# Side-chain swaps in a nanobody against CutA

The surface this nanobody covers on CutA, a divalent-cation tolerance protein from an unclassified Ignavibacteriota bacterium, is made of two helices and an adjoining loop.

Target sequence: MIKTENFIILICNTPNIDNAKQIAHKLVKEKLAACVNLFSGVTSIYEWEGAIEEETEITMIIKTLREYREQTEEMILEIHPFDTPEIIQIDVPASNGKYYDWLVGALKN

Starting nanobody: EVQLVESGGGLVQTGDSLRLSCAASGSLKNVIMWAWFRQAPGKQRELVARVTSVGKTKYADFAKVRFTISRDTAKQTVYLQMSSLRPEDTAVYYCAVDTILDDYWGQGTQVTVSS

The two are predicted to dock like this:
């Protein structure tokens, strides 16, 4: 394990797999994300207007570097079907060195 | 095999309007967005406008007020309505389509705006 200061994960949900695939493919093609994992079968439970809502969504786990965060967010916002989708960041404090080297290499132009 | 065919360019006067069209000659699958780019002589190609598969639009600053991008999904066609044209708008205008697998570009249509 090596320490990382610039490795981040962005988490964002979409209402269906087609939206998630469009975003994921664009992010990888533009070298804004090294990898996007798509998790199906996600149930989102939350309160809305006084009722508990339950929705099926796709969770995107977007692996990138901090230097691409703003561009990645902008791309997600342009393609996402919602006007204000939830996008949250998790900092990655460590990973194995070979994986980190691959991730950095995948994002270089 | 998909080809993009632009039309609607030409020679016009300052203040005129033009509508550019771009139609796909084949079935497009997994479209992410349609875009218009332009390239003036000696300049780099620049984005004019784009529209995503969910209908969100983005415009370059020079285009925000005067140009409107739209599309007809059934006809696989994207449009650029240009109003209040200026000599600075003289360029070759290119249609582009971004899909999951491939990017497609048209051959371009010339727009010339005289004083």
């Amino acid at each position: 394990m090596i320490k990382t200061e610039n490795f981040i994960i962005l988490i964002c949900n979409t209402p269906n797999i087609d939206n998630a695939k469009q975003i994921a493919h664009k992010l990888v093609k533009e070298k804004l994300a090294a990898c996007v994992n798509l998790f199906s079968g996600v149930t989102s439970i939350y309160e809305w207007e006084g009722a508990i809502e339950e929705e099926t969504e796709i969770t995107m786990i977007i692996k990138t570097l901090r230097e691409y965060r703003e561009q990645t967010e902008e791309m997600i916002l342009e393609i996402h079907p919602f006007d204000t989708p939830e996008i949250i960041q998790i900092d990655v404090p460590a990973s194995n060195g070979k994986y980190y080297d691959w991730l950095v290499g995948a994002l270089k132009n | 095999e998909v080809q993009l065919v632009e039309s609607g360019g030409g020679l016009v006067q300052t203040g005129d309007s033009l509508r550019l069209s771009c139609a796909a000659s084949g079935s497009l699958k997994n479209v992410i967005m349609w875009a218009w780019f332009r390239q003036a002589p000696g300049k780099q190609r620049e984005l004019v406008a784009r529209v995503t598969s969910v209908g969100k639009t983005k415009y370059a600053d020079f285009a925000k007020v005067r140009f409107t991008i739209s599309r007809d999904t059934a006809k696989q066609t994207v449009y650029l309505q240009m109003s209040s044209l200026r000599p600075e708008d003289t360029a070759v205008y290119y249609c582009a389509v971004d899909t999951i697998l491939d990017d497609y570009w048209g051959q371009g249509t010339q727009v010339t705006v005289s004083s």

Residues are numbered sequentially along each chain, without an antibody numbering scheme. One target helix presents Gln22, His25 and the basic Lys21, Lys26 and Lys29. The other presents Met75, Glu78 and Ile79, then runs into the loop from His80 to Asp83.

All structures and outcomes here are computed rather than measured, with each change in binding reflecting how a prediction rates that variant's interface. Each candidate is built from and compared with the parent sequence, the best design so far. Swaps are always in the nanobody.

## Asp98→Val

Asp98 in CDR3 lies against the target's Lys26 and forms salt bridges with Lys26 and Lys29, close to the like-charged Glu30. With valine here, the candidate is a far poorer predicted binder. It has no reliable pose, probably because valine offers the lysines no countercharge.

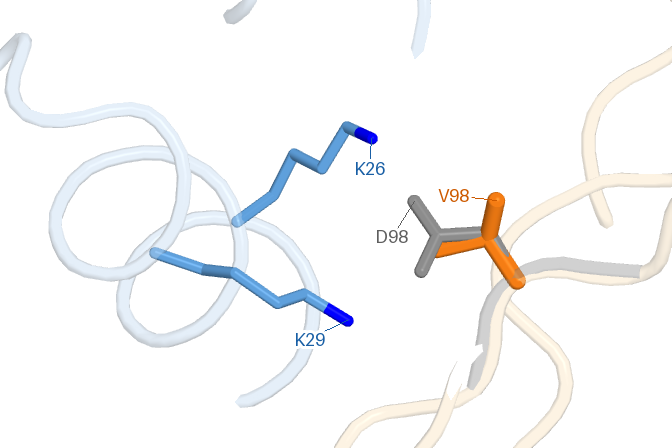
Asp98→Val laid onto the parent's pose near Lys26 and Lys29, with the old side chain gray, the new one orange and target residues blue. Dashes in these pictures mark polar contacts in a single prediction; only those that persist from model to model count as bonds in the text.

## Asp98→Glu and Asp103→Ser

Both CDR3 aspartates pair with the target's Lys29, and Asp98 also pairs with Lys26. The double swap gives a much poorer predicted binder, with no settled placement. Glutamate keeps its charge while serine removes one, which casts suspicion on position 103, although neither swap is tested alone.

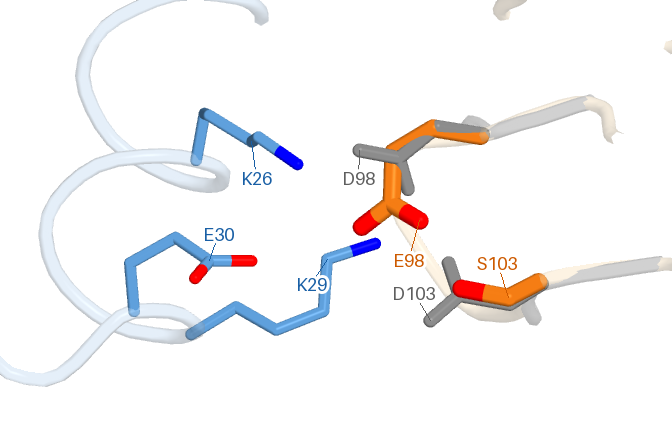
Asp98→Glu and Asp103→Ser laid onto the parent's pose, with target Lys26, Lys29 and Glu30.

## Thr99→Phe

Thr99 in CDR3 hydrogen-bonds to the target's Lys29 through its backbone. Phenylalanine makes this a far poorer predicted binder that docks only uncertainly. The contacts do not explain why, since the bond needs no particular side chain; the ring may disturb the loop's shape.

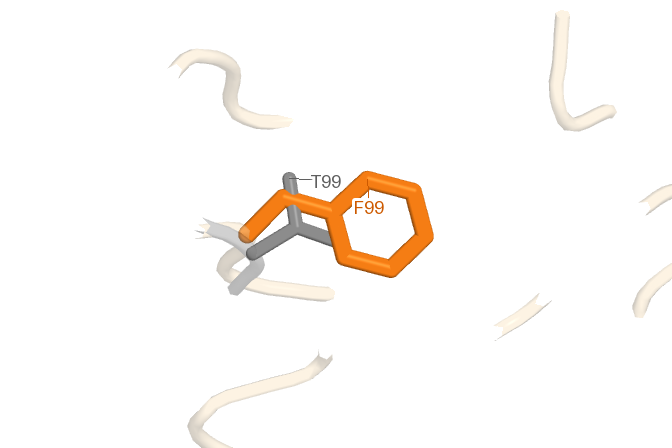
Thr99→Phe, with no target residue near enough to be drawn.

## Thr52→His and Ile100→Asn

Thr52 in CDR2 touches the target's Glu78 and hydrogen-bonds to its backbone, while Ile100 in CDR3 rests on Lys21, Gln22 and His25. The result is a much poorer predicted binder, lacking a dependable pose. Histidine may crowd Glu78, or polar asparagine may be a weak substitute for isoleucine's nonpolar surface.

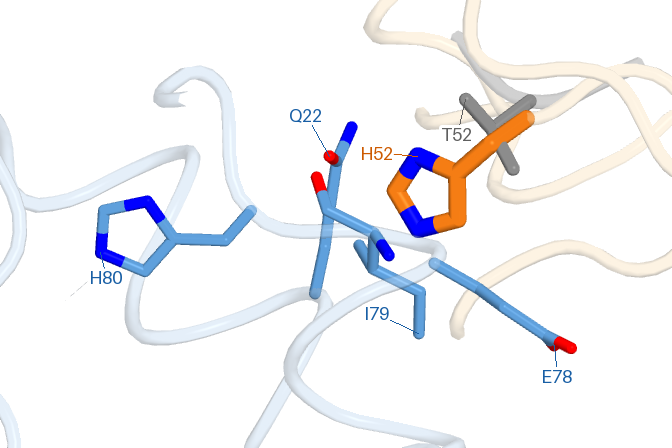
Thr52→His laid onto the parent's pose, among target Gln22, Glu78, Ile79 and His80.

## Val31→Leu and Ile100→Leu

Val31 in CDR1 makes a backbone hydrogen bond to the target's Gln22, and Ile100 sits against Lys21, Gln22 and His25. This candidate is about as good a predicted binder as the parent sequence, which stays in place.

Both leucines keep the old contacts, and Leu100 adds a backbone hydrogen bond to His25. Elsewhere, Thr52 gains contact with the target's Ile79, while Asp98 loses its salt bridge to Lys29. Similar aliphatic side chains seem to be tolerated, with gains and losses roughly cancelling.

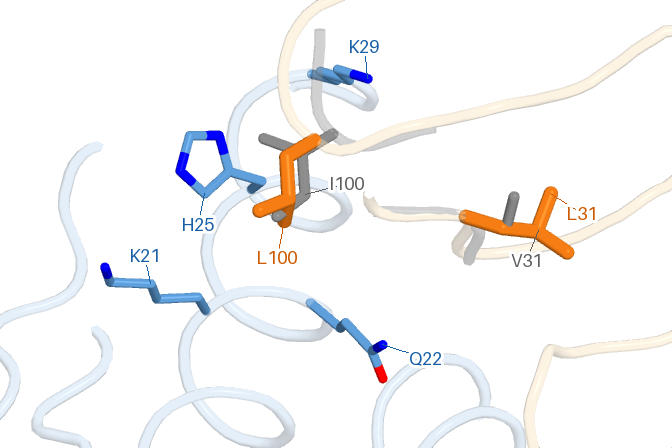
Ile100→Leu and Val31→Leu beside target Lys21, Gln22, His25 and Lys29.

## Arg50→Gly and Lys56→Tyr

In CDR2, Arg50 forms a salt bridge with the target's Glu78. Lys56 leans on Glu78 and hydrogen-bonds to the backbone of Leu77, His80 and Phe82. Replacing both yields a far poorer predicted binder with no trustworthy pose. Backbone carbonyls at the end of a helix suit a lysine's charged tip, which tyrosine probably cannot mimic, and glycine gives up the salt bridge.

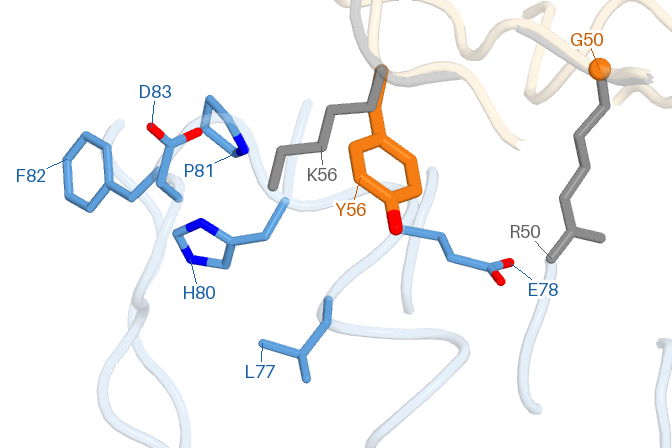
Lys56→Tyr and Arg50→Gly laid onto the parent's pose, near target Leu77, Glu78 and His80 to Asp83.

## Arg50→Asn and Asp98→Trp

Arg50 pairs with the target's Glu78, and Asp98 with Lys26 and Lys29. The candidate emerges as a much poorer predicted binder, and its placement is unresolved. Charge pairing is removed at both helices, and either loss could be enough.

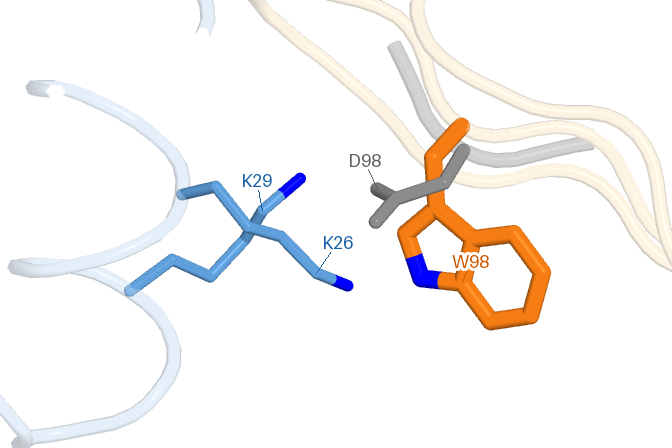
Asp98→Trp laid onto the parent's pose, next to target Lys26 and Lys29.

## Asp98→Arg

This swap reverses the charge that faces the target's Lys26, Lys29 and Glu30. It produces a far poorer predicted binder, without a stable pose. Arginine could in principle pair with Glu30, but repulsion from the lysines probably dominates.

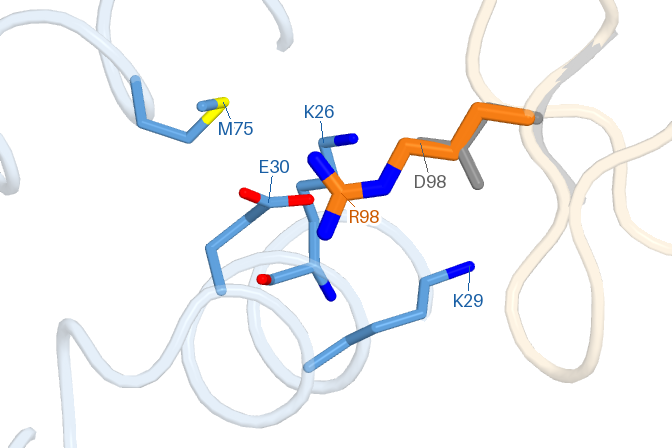
Asp98→Arg laid onto the parent's pose, with target Lys26, Lys29, Glu30 and Met75.

## Ile32→Val and Thr52→Ile

Ile32 in CDR1 spans the two target helices, touching Gln22, Lys26 and Ile79, and Thr52 bonds to the backbone of Glu78. Together the swaps make a much poorer predicted binder that finds no convincing position. Valine may leave a gap between the helices, while isoleucine adds bulk at 52 and lacks a hydroxyl.

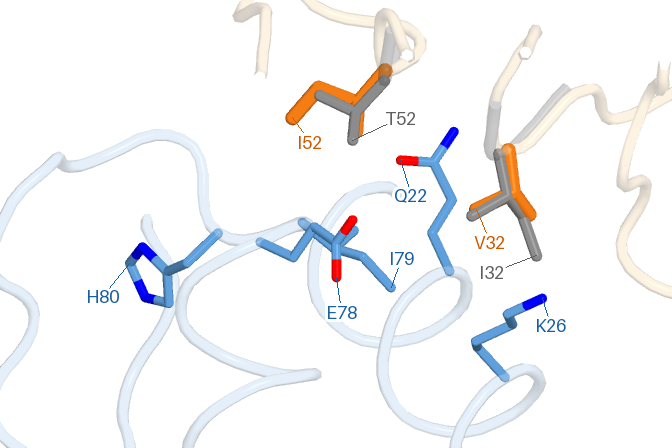
Ile32→Val and Thr52→Ile among target Gln22, Lys26, Glu78, Ile79 and His80.

## Ile100→Lys

Ile100 covers part of the target's Lys21, Gln22 and His25. A lysine in its place is enough to give a far poorer predicted binder. No firm pose emerges, plausibly because a compact nonpolar group has become a positive charge beside an already basic helix.

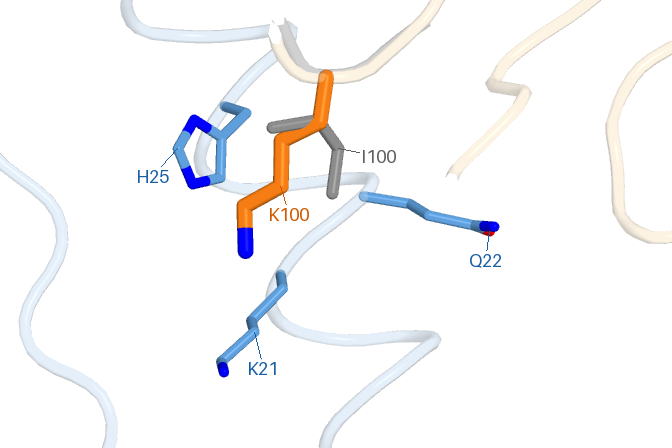
Ile100→Lys laid onto the parent's pose, facing target Lys21, Gln22 and His25.

## Val31→Phe and Ile100→Trp

Val31 bonds through its backbone to the target's Gln22, which Ile100 also touches along with Lys21 and His25. The aromatic pair is a much poorer predicted binder, with its docking left in doubt. Since leucines were tolerated at both positions, one or both rings may simply be too large.

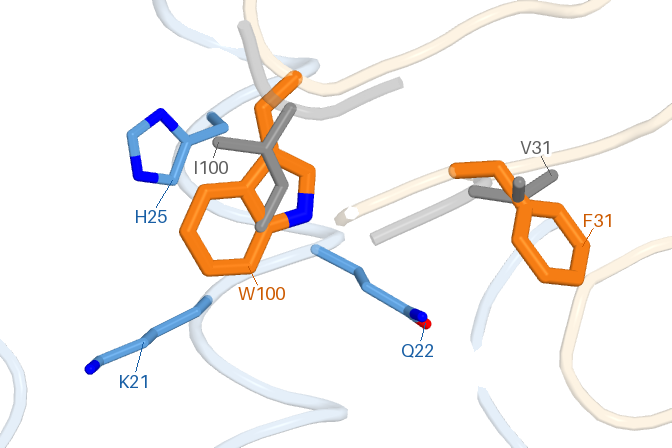
Ile100→Trp and Val31→Phe near target Lys21, Gln22 and His25.

## Ile32→Trp and Ile100→His

Both isoleucines touch the target's Gln22, with Ile32 also reaching Lys26 and Ile79, and Ile100 reaching Lys21 and His25. This candidate is a far poorer predicted binder and has no credible pose. Tryptophan may overfill the space between the helices, or histidine may be too polar for position 100.

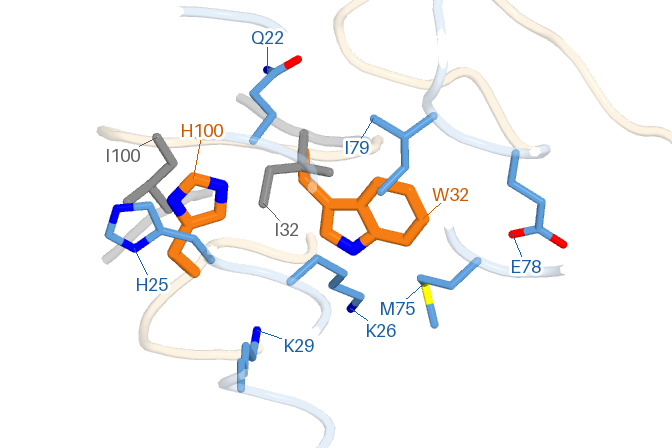
Ile32→Trp and Ile100→His with target Gln22, His25, Lys26, Lys29, Met75, Glu78 and Ile79.

## Met33→Phe

Met33 in CDR1 touches only Lys26 on the target. Phenylalanine gives a better predicted binder, and this candidate becomes the parent sequence.

The ring keeps the Lys26 contact and extends to Met75, Glu78 and Ile79 on the other helix. It appears to fill a partly nonpolar space that methionine left unused, outweighing the loss of Thr52's hydrogen bond to the Glu78 backbone.

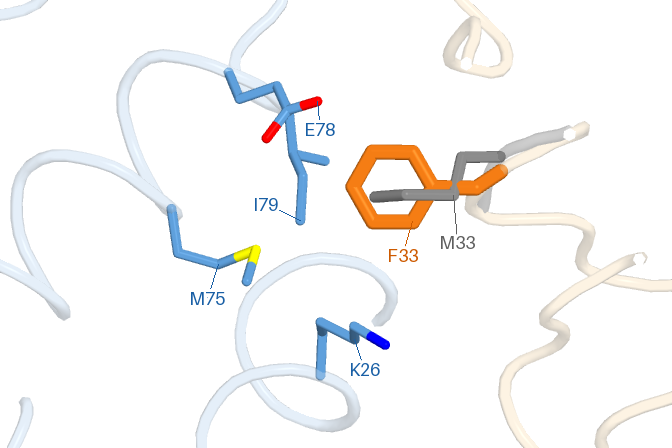
Met33→Phe among target Lys26, Met75, Glu78 and Ile79.

## Arg50→Ser and Lys56→Gly

Arg50 pairs with the target's Glu78, and Lys56 bonds to the backbone of Leu77, His80 and Phe82. Even with Phe33 present, shortening both leaves a much poorer predicted binder with no clear pose. The added packing apparently cannot replace these basic side chains, though their separate contributions are unknown.

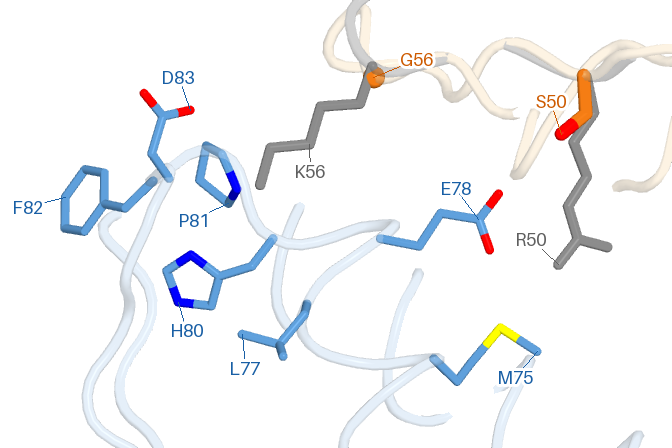
Lys56→Gly and Arg50→Ser laid onto the parent's pose, near target Met75, Leu77, Glu78 and His80 to Asp83.

## Thr52→Ser and Asp98→Glu

Thr52 now only rests against the target's Glu78, while Asp98 still pairs with Lys26 and Lys29. The candidate is a better predicted binder, so both swaps are carried forward.

Ser52 restores the hydrogen bond to the Glu78 backbone, and Glu98 keeps the salt bridges, still close to Glu30. Thr99 loses its backbone bond to Lys29. The smaller serine may place its hydroxyl more easily, but the gain cannot be assigned to either swap. Glutamate's fit here adds to the suspicion that Asp103→Ser caused the earlier drop, although the surrounding sequence has also changed.

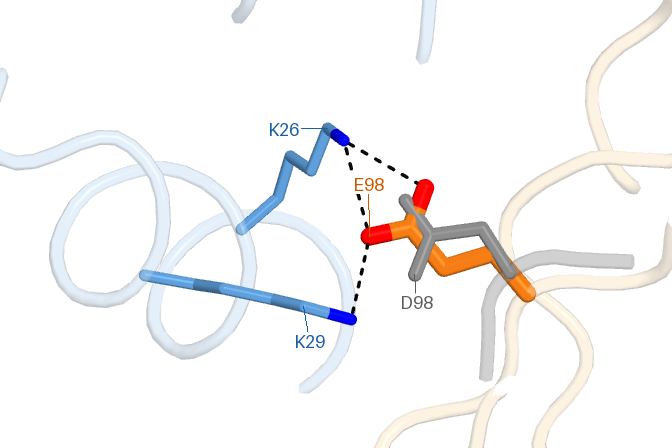
Asp98→Glu beside target Lys26 and Lys29.

## Ser52→His and Lys58→Tyr

Ser52 bonds to the backbone of the target's Glu78. Lys58 in CDR2, which began with a salt bridge to Glu78, now just lies against it. These swaps give a far poorer predicted binder that cannot be placed reliably. Histidine may again be too bulky at 52, and tyrosine removes a positive charge beside the glutamate.

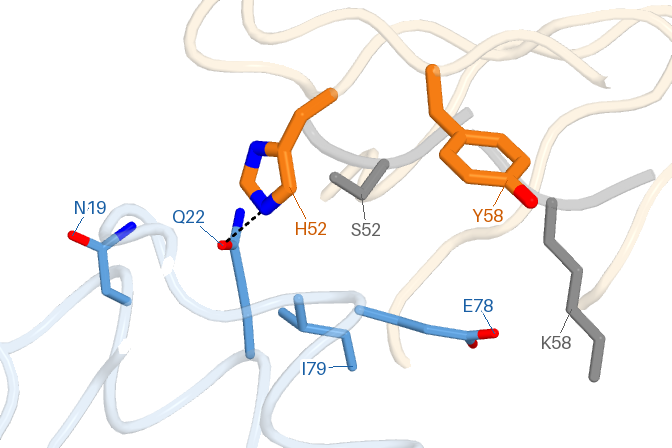
Ser52→His and Lys58→Tyr with target Asn19, Gln22, Glu78 and Ile79.

## Asn30→Leu and Lys58→Arg

Asn30 in CDR1 has no consistent contact with the target, and Lys58 touches Glu78 without a salt bridge. A better predicted binder results, and it takes over as the parent sequence.

Leu30 settles against the target's Asp18, and Arg58 forms a salt bridge with Glu78, while Ile100 loses touch with Lys21. Arginine's longer reach and broad charged head may suit the glutamate, though the new contact at the edge could also contribute.

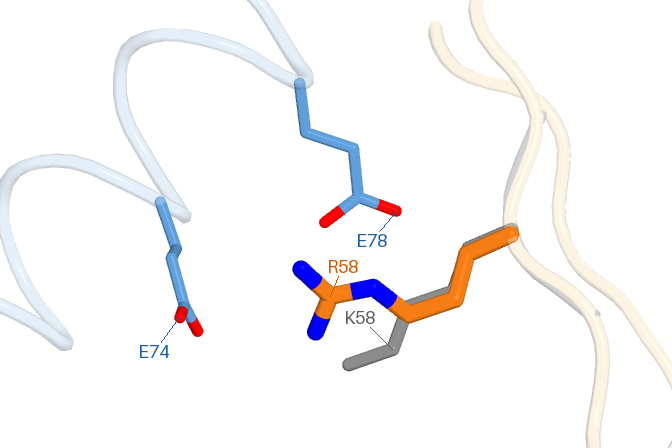
Lys58→Arg near target Glu74 and Glu78.

## Ile32→Tyr and Thr99→Ser

Ile32 sits against the target's Gln22, Lys26 and Ile79, whereas Thr99 only grazes Lys29. The pair makes a much poorer predicted binder, with no well-defined pose. Tyrosine may crowd the space between the helices, but an effect of serine on the CDR3 loop cannot be excluded.

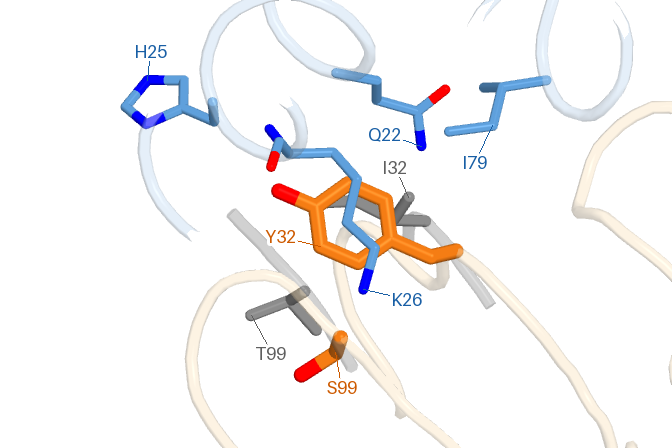
Ile32→Tyr and Thr99→Ser near target Gln22, His25, Lys26 and Ile79.

## The final design

The best design carries Asn30→Leu, Met33→Phe, Thr52→Ser, Lys58→Arg and Asp98→Glu. It is a far better predicted binder than the starting nanobody, and its interface is modelled with confidence.

Final nanobody: EVQLVESGGGLVQTGDSLRLSCAASGSLKLVIFWAWFRQAPGKQRELVARVSSVGKTRYADFAKVRFTISRDTAKQTVYLQMSSLRPEDTAVYYCAVETILDDYWGQGTQVTVSS

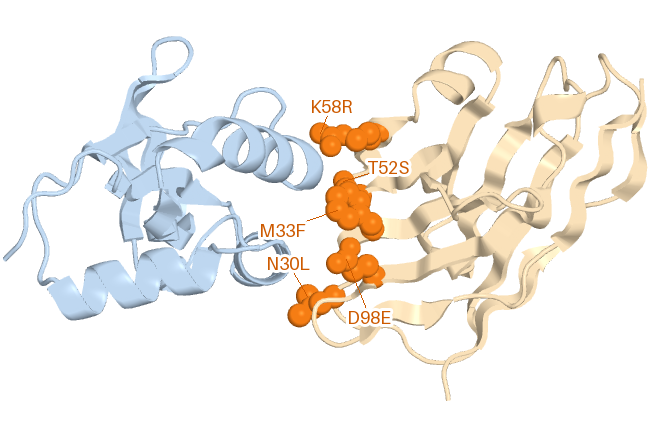
The whole final complex, with the target pale blue, the nanobody pale orange and the side chains that differ from the start as orange spheres.

## What this target wants from a binder

The predictions favor opposite charges for the two helices. Acidic side chains at nanobody positions 98 and 103 meet the target's Lys26 and Lys29, with either aspartate or glutamate workable at 98. Basic ones at 50 and 58 meet Glu78, and Lys56 binds the backbone where that helix ends.

Between the helices, they favor isoleucine at 32 and phenylalanine at 33, the one swap shown to help on its own. A small hydroxyl side chain suits 52, and isoleucine or leucine suits 100. Val31 and Ser53 hydrogen-bond to the target's Gln22, while Leu30 and Val54 cover the edges at Asp18 and Pro81.

The clearest things to avoid are valine or arginine at 98, phenylalanine at 99 and lysine at 100. With less certainty, because these swaps came in pairs, the predictions also disfavor rings at 31, 32, 52 and 100, shrinking Ile32, and removing the charges at 50, 56, 58 or 103.